# A minibinder interface with a Rhodovulum helix-turn-helix protein

A surface made largely of proline-rich loops poses an awkward chemical problem. Proline rings are nonpolar, yet the backbone carbonyls beside them need hydrogen-bond partners once water is displaced. The site on this target, a helix-turn-helix domain-containing protein from Rhodovulum, mixes such loops with helical segments, aromatic rings and mostly positive charges.

Target sequence: MTDSYPKPPAHAAPYVDILGSALAVRFLMAFGGAELYWAENPGERSRVVQIVGVDLASALARADLPPRVPLAKPWLAACLAHEGLSVAEIARTLHASDVAVRGWLRKNPYRPSPAMWGDA

Starting 92-residue minibinder: QNYDFSDYRDRYRYAEDIYRYLVRNYSSLSDSDIYNILRYAAREYFRNAGGDASDFASYFYDLGYRYGDDYEEFYDLAWDAAEDVYEEEFGQ

The structures and binding effects described here, however plausible, are computed predictions rather than measurements. Each variant is made from, and compared with, the best design so far, called the parent.

## Binder helices 3 and 4

The first variant has glycine in place of Tyr75, a helix 4 residue that rests against target Pro74, Trp104 and Lys107. It is predicted to bind more weakly and is set aside. No reliable binding geometry emerges. Glycine probably costs both the ring's packing surface and some helix stability.

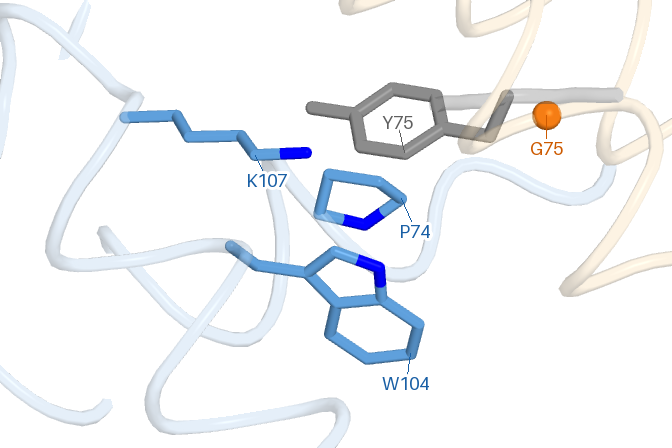
Glycine (orange) in place of binder Tyr75 (gray), with target Pro74, Trp104 and Lys107 in blue. These views use one predicted model apiece and draw its polar contacts as dashes; the text follows the consensus of the predictions, so the two can differ.

On helix 3, tyrosine in place of Ser54 changes a residue that only grazes target Pro109. This variant is predicted to bind far more tightly and becomes the parent. Tyr54 hydrogen-bonds to the backbone of target Lys7 and packs against Lys7, Pro8, Pro9, Asn108, Pro109 and Tyr110. Binder Tyr8 also gains a hydrogen bond to the target His11 backbone. The likely advantage is that a long, rigid side chain bridges loops from opposite ends of the target chain.

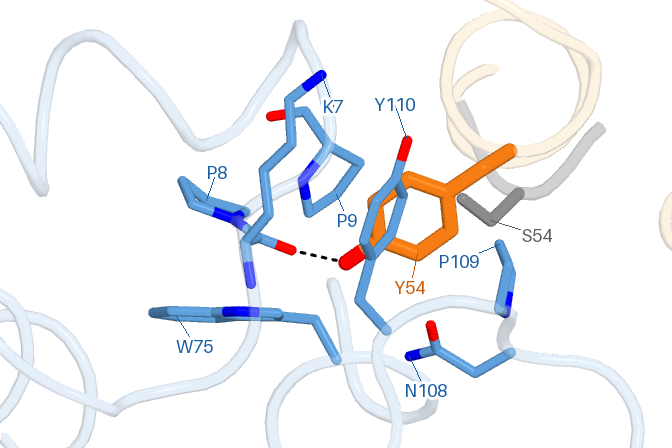
Tyrosine in place of binder Ser54, with target Lys7 to Pro9 and Asn108 to Tyr110.

Phenylalanine in place of Asp62 alters a helix 3 residue that forms a salt bridge with target Arg68, hydrogen-bonds to the Leu71 backbone and touches His11 and Leu71. The substitution is predicted to be strongly deleterious, leaving no well-defined complex. A nonpolar ring presumably cannot replace either polar interaction.

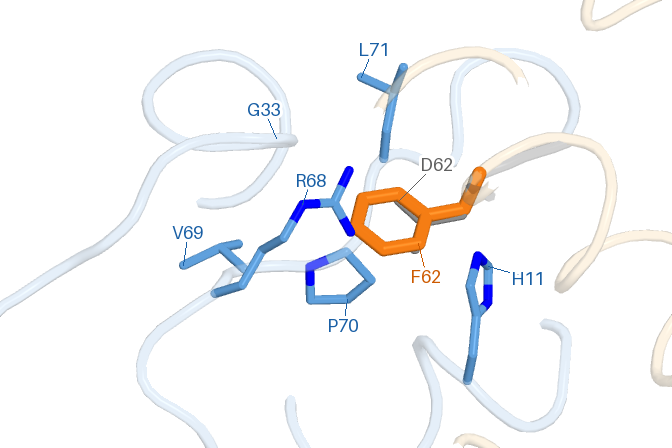
Phenylalanine in place of binder Asp62, overlaid on the parent's pose near target His11, Arg68 and Leu71.

## The contacts around target His11 and Lys107

Binder Tyr8, on helix 1, hydrogen-bonds to the target His11 backbone and lies against His11, Pro14 and Pro66. With glutamine in place of Tyr8, the design is predicted to bind much more weakly. Of those partners, glutamine keeps only Pro66, suggesting that a flexible amide cannot span the patch as the phenolic ring does.

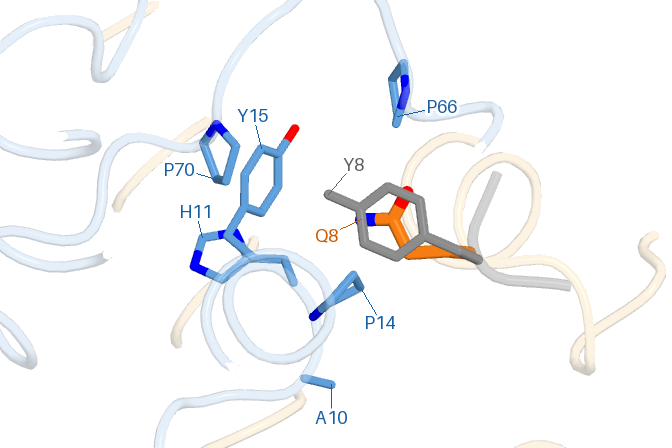
Glutamine in place of binder Tyr8, with target His11, Pro14 and Pro66.

Leucine in place of Asp76 changes a helix 4 residue in marginal contact with target Lys107. Much weaker binding is predicted. Leucine packs against that lysine and binder Asp80 gains a salt bridge to it, while binder Tyr54 loses its packing on target Lys7. These contacts do not readily explain so large a penalty, though removing negative charge near a basic surface may contribute.

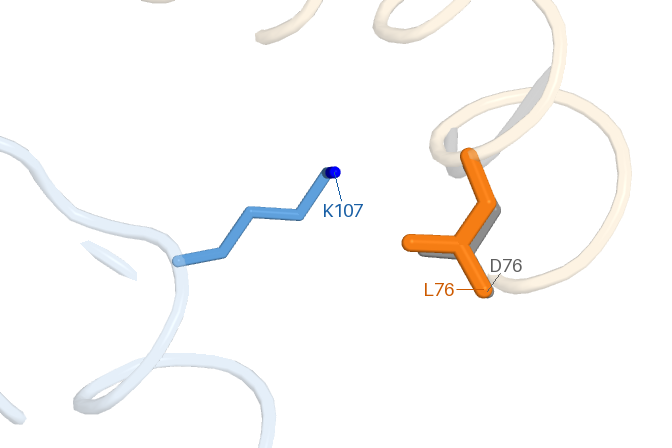
Leucine in place of binder Asp76, beside target Lys107.

The next variant combines leucine in place of Tyr54, which bridges the target's terminal loops, with histidine in place of Asp62, the partner of target Arg68 and Leu71. Together they are predicted to be strongly deleterious. The binder's placement becomes uncertain, and although both substitutions plausibly remove polar bonds, their effects cannot be separated.

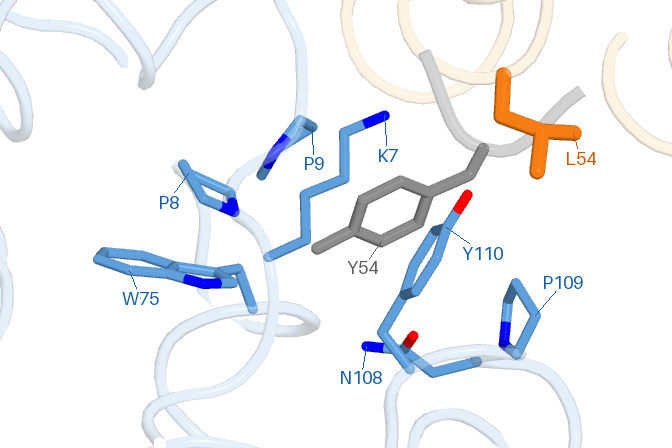
Leucine in place of binder Tyr54, overlaid on the parent's pose near target Lys7 to Pro9 and Asn108 to Tyr110.

Glutamate in place of Trp79 removes a helix 4 indole that lies against target Lys107 and Pro109. This design is predicted to bind far more weakly, with no dependable bound arrangement. A possible charge pair with the lysine apparently cannot make up for a broad packing surface.

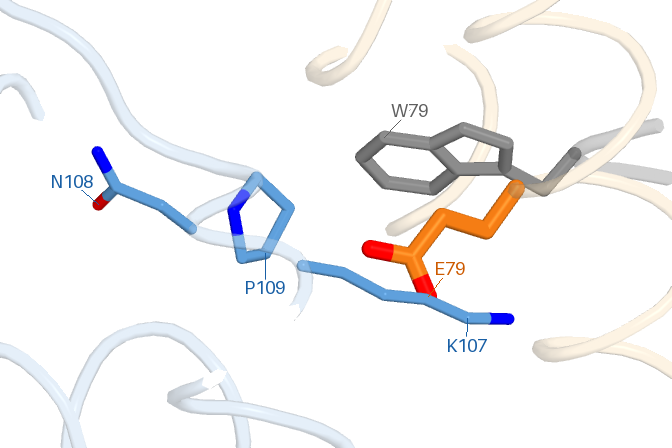
Glutamate in place of binder Trp79, with target Lys107, Asn108 and Pro109.

## The terminal loops and the binder's acidic residues

Threonine in place of Tyr54 shortens the side chain that reaches from target Lys7 to Tyr110. The substitution is predicted to be highly deleterious. Threonine merely brushes target Lys107, Asn108 and Pro109, and binder Tyr8 loses its backbone hydrogen bond. A hydroxyl without the ring's reach seems insufficient.

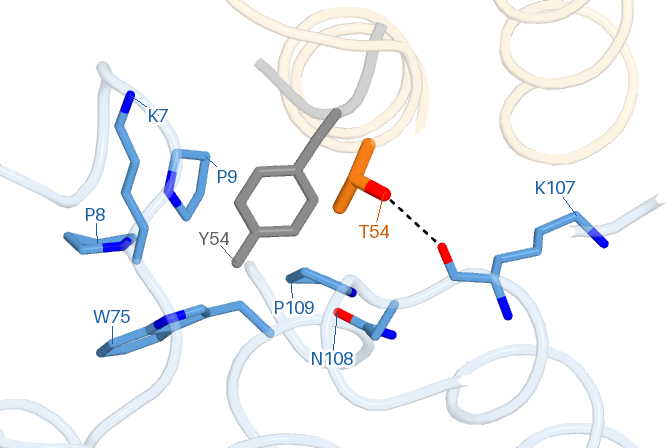
Threonine in place of binder Tyr54, with target Lys7 to Pro9 and Lys107 to Pro109.

Leucine in place of the loop-bridging Tyr54 is next paired with serine in place of Glu72, a helix 4 residue that touches and hydrogen-bonds to target Trp104. The variant is predicted to bind much more weakly and has no settled orientation. Loss of the tyrosine bridge is a plausible cause, but neither substitution is isolated.

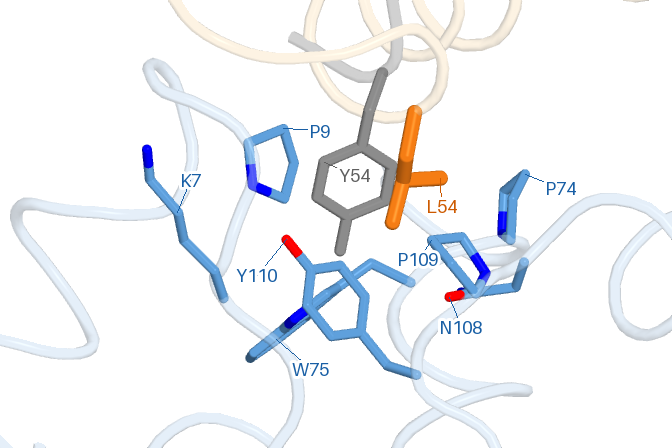
Leucine in place of binder Tyr54, with target Lys7, Pro9, Trp75 and Pro109.

Binder Asp55, on helix 3, contacts target Ala10 and hydrogen-bonds to its backbone. Histidine in place of Asp55 is predicted to be strongly deleterious. The modelled binder adopts a different pose, where histidine touches target Ala81, Tyr110 and Trp117 and hydrogen-bonds to Tyr110 and the Leu85 backbone. The move suggests that aspartate helps hold the original alignment.

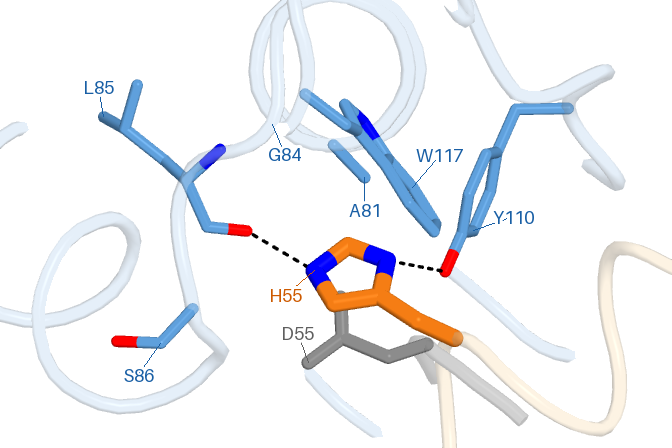
Histidine in place of binder Asp55, with the parent overlaid on the new pose near target Ala81, Leu85, Tyr110 and Trp117.

Threonine in place of Asp62 comes together with glutamine in place of Trp79, changing the partners of target Arg68 and Leu71 and of target Lys107 and Pro109, respectively. Predicted binding is far weaker, and no convincing complex forms. Losing the salt bridge, the indole packing or both could be responsible.

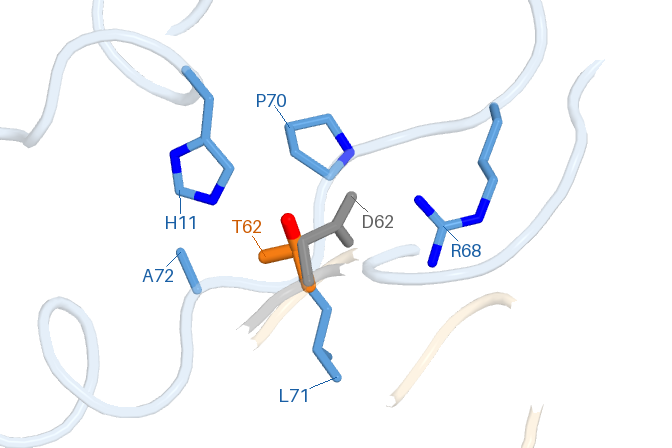
Threonine in place of binder Asp62, overlaid on the parent's pose near target His11, Arg68 and Leu71.

Phenylalanine in place of Tyr54 removes only the hydroxyl from the residue that bonds to the target Lys7 backbone and packs between the terminal loops. The variant is predicted to bind much more weakly. The ring now lies against target Pro74, Trp75 and Pro109, and binder Tyr8 loses its hold on target His11. The hydroxyl therefore appears to fix the ring in its bridging position.

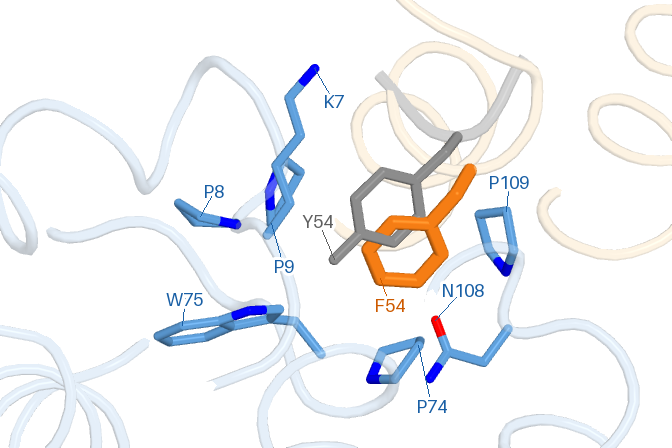
Phenylalanine in place of binder Tyr54, with target Lys7, Pro74, Trp75 and Pro109.

Another variant carries proline in place of Asp55, which bonds to target Ala10, and glutamate in place of Asp62, which engages target Arg68 and Leu71. The combination is predicted to be highly deleterious, and its bound geometry is unresolved. Proline may distort helix 3, and glutamate may carry its charge too far out, but the cost of each is unknown.

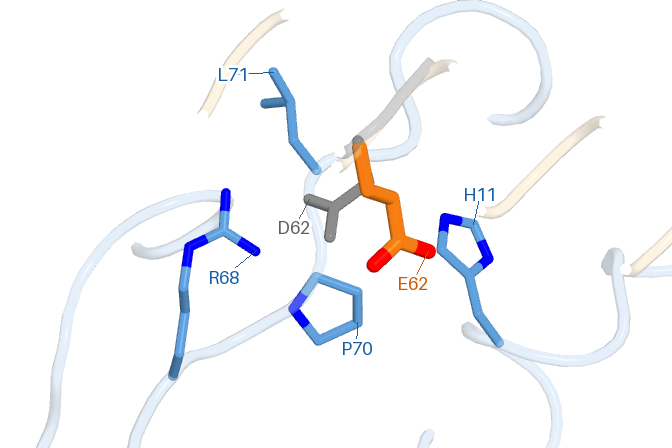
Glutamate in place of binder Asp62, overlaid on the parent's pose near target Arg68, Pro70 and Leu71.

Lysine in place of Glu72 reverses the charge of the residue hydrogen-bonded to target Trp104. Far weaker binding is predicted, without a trustworthy placement of the binder. A likely reason is repulsion from a target face that already carries Lys73 and Lys107.

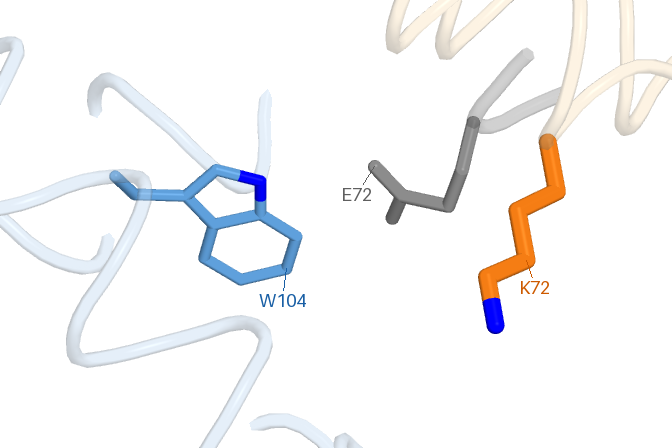
Lysine in place of binder Glu72, beside target Trp104.

## The face of helix 3 and its surroundings

The parent still differs from the start only by Tyr54. It now receives glycine in place of Ser58, which rests on target Pro9, and aspartate in place of Glu72, the partner of target Trp104. The pair is predicted to be beneficial, and both substitutions pass into a new parent. Gly58 only skims target His11, and Asp72 makes no consistent target contact, so the contacts do not explain the gain. Glycine might ease crowding while aspartate preserves the negative charge, but neither can be credited alone.

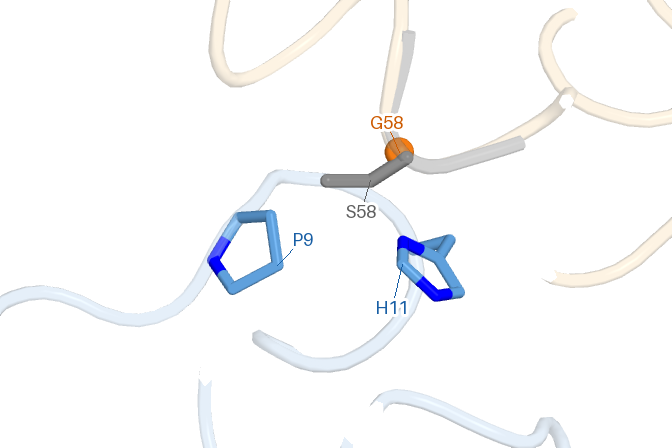
Glycine in place of binder Ser58, with target Pro9 and His11.

Asparagine in place of Tyr54, the bridge between the terminal loops, is combined with serine in place of Gly58, which lightly touches target His11. This variant is predicted to bind far more weakly. Serine packs on target Pro9 and His11, with a backbone hydrogen bond to the latter, while asparagine makes only glancing contact with target Lys7, Pro9 and Asn108. Earlier single substitutions point to the lost tyrosine, though serine may contribute.

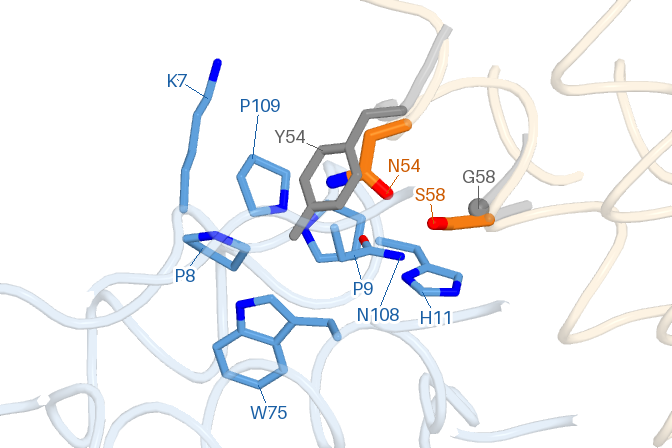
Asparagine in place of binder Tyr54 and serine in place of binder Gly58, with target Lys7, Pro9, His11 and Asn108.

Phenylalanine in place of Arg66 removes a positive helix 3 side chain that lies against the similarly charged target Arg68. The design is predicted to bind more weakly, so the parent stands. The ring packs on target Gly33, Arg68 and Leu71. Binder Asp62 gains hydrogen bonds to target His11 and the Ala72 backbone but loses its salt bridge to Arg68, a loss that may outweigh the relief of repulsion.

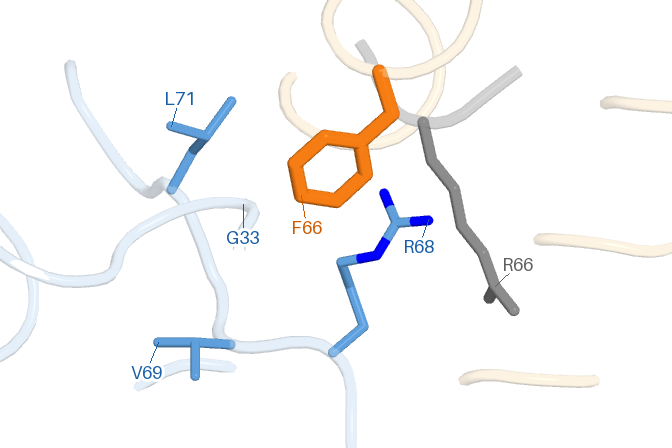
Phenylalanine in place of binder Arg66, with target Gly33, Arg68, Val69 and Leu71.

## The whole interface

The best design has tyrosine in place of Ser54, glycine in place of Ser58 and aspartate in place of Glu72. It has a confidently modelled interface and is predicted to bind far more tightly than the starting design.

Final sequence: QNYDFSDYRDRYRYAEDIYRYLVRNYSSLSDSDIYNILRYAAREYFRNAGGDAYDFAGYFYDLGYRYGDDYDEFYDLAWDAAEDVYEEEFGQ

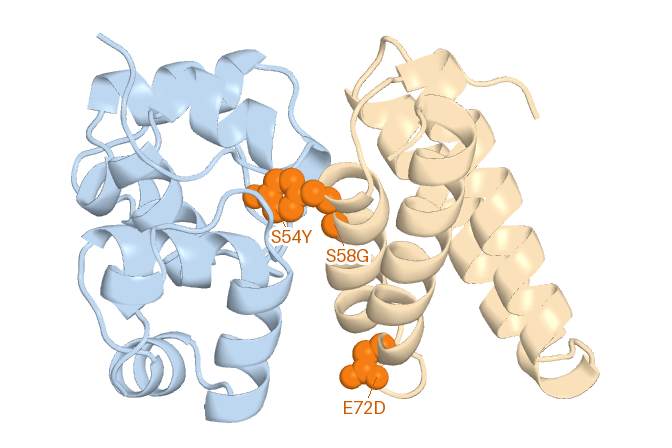
The final complex, with the target pale blue, the binder pale orange and side chains that differ from the start as orange spheres.

The predictions favor aromatic side chains laid over the target's prolines, supported by hydrogen bonds to its backbone. Binder position 54 calls for tyrosine, apparently for both ring and hydroxyl. Binder Tyr8 works similarly around target His11, while binder Tyr75 and Trp79 cover target Pro74, Lys107 and Pro109. Binder Tyr61 also packs broadly, although no variant tests it.

Aspartate is favored at binder position 55 for the target Ala10 backbone, and at 62 for target Arg68 and the Leu71 backbone. Acidic residues are preferred at binder positions 72 and 76 even with little direct contact, and glycine at 58 is favored in combination with aspartate at 72. The predictions argue against shrinking the tested aromatics, putting positive charge at 72, or trading the charged residues at 62, 66 and 76 for hydrophobic ones, even where that adds packing.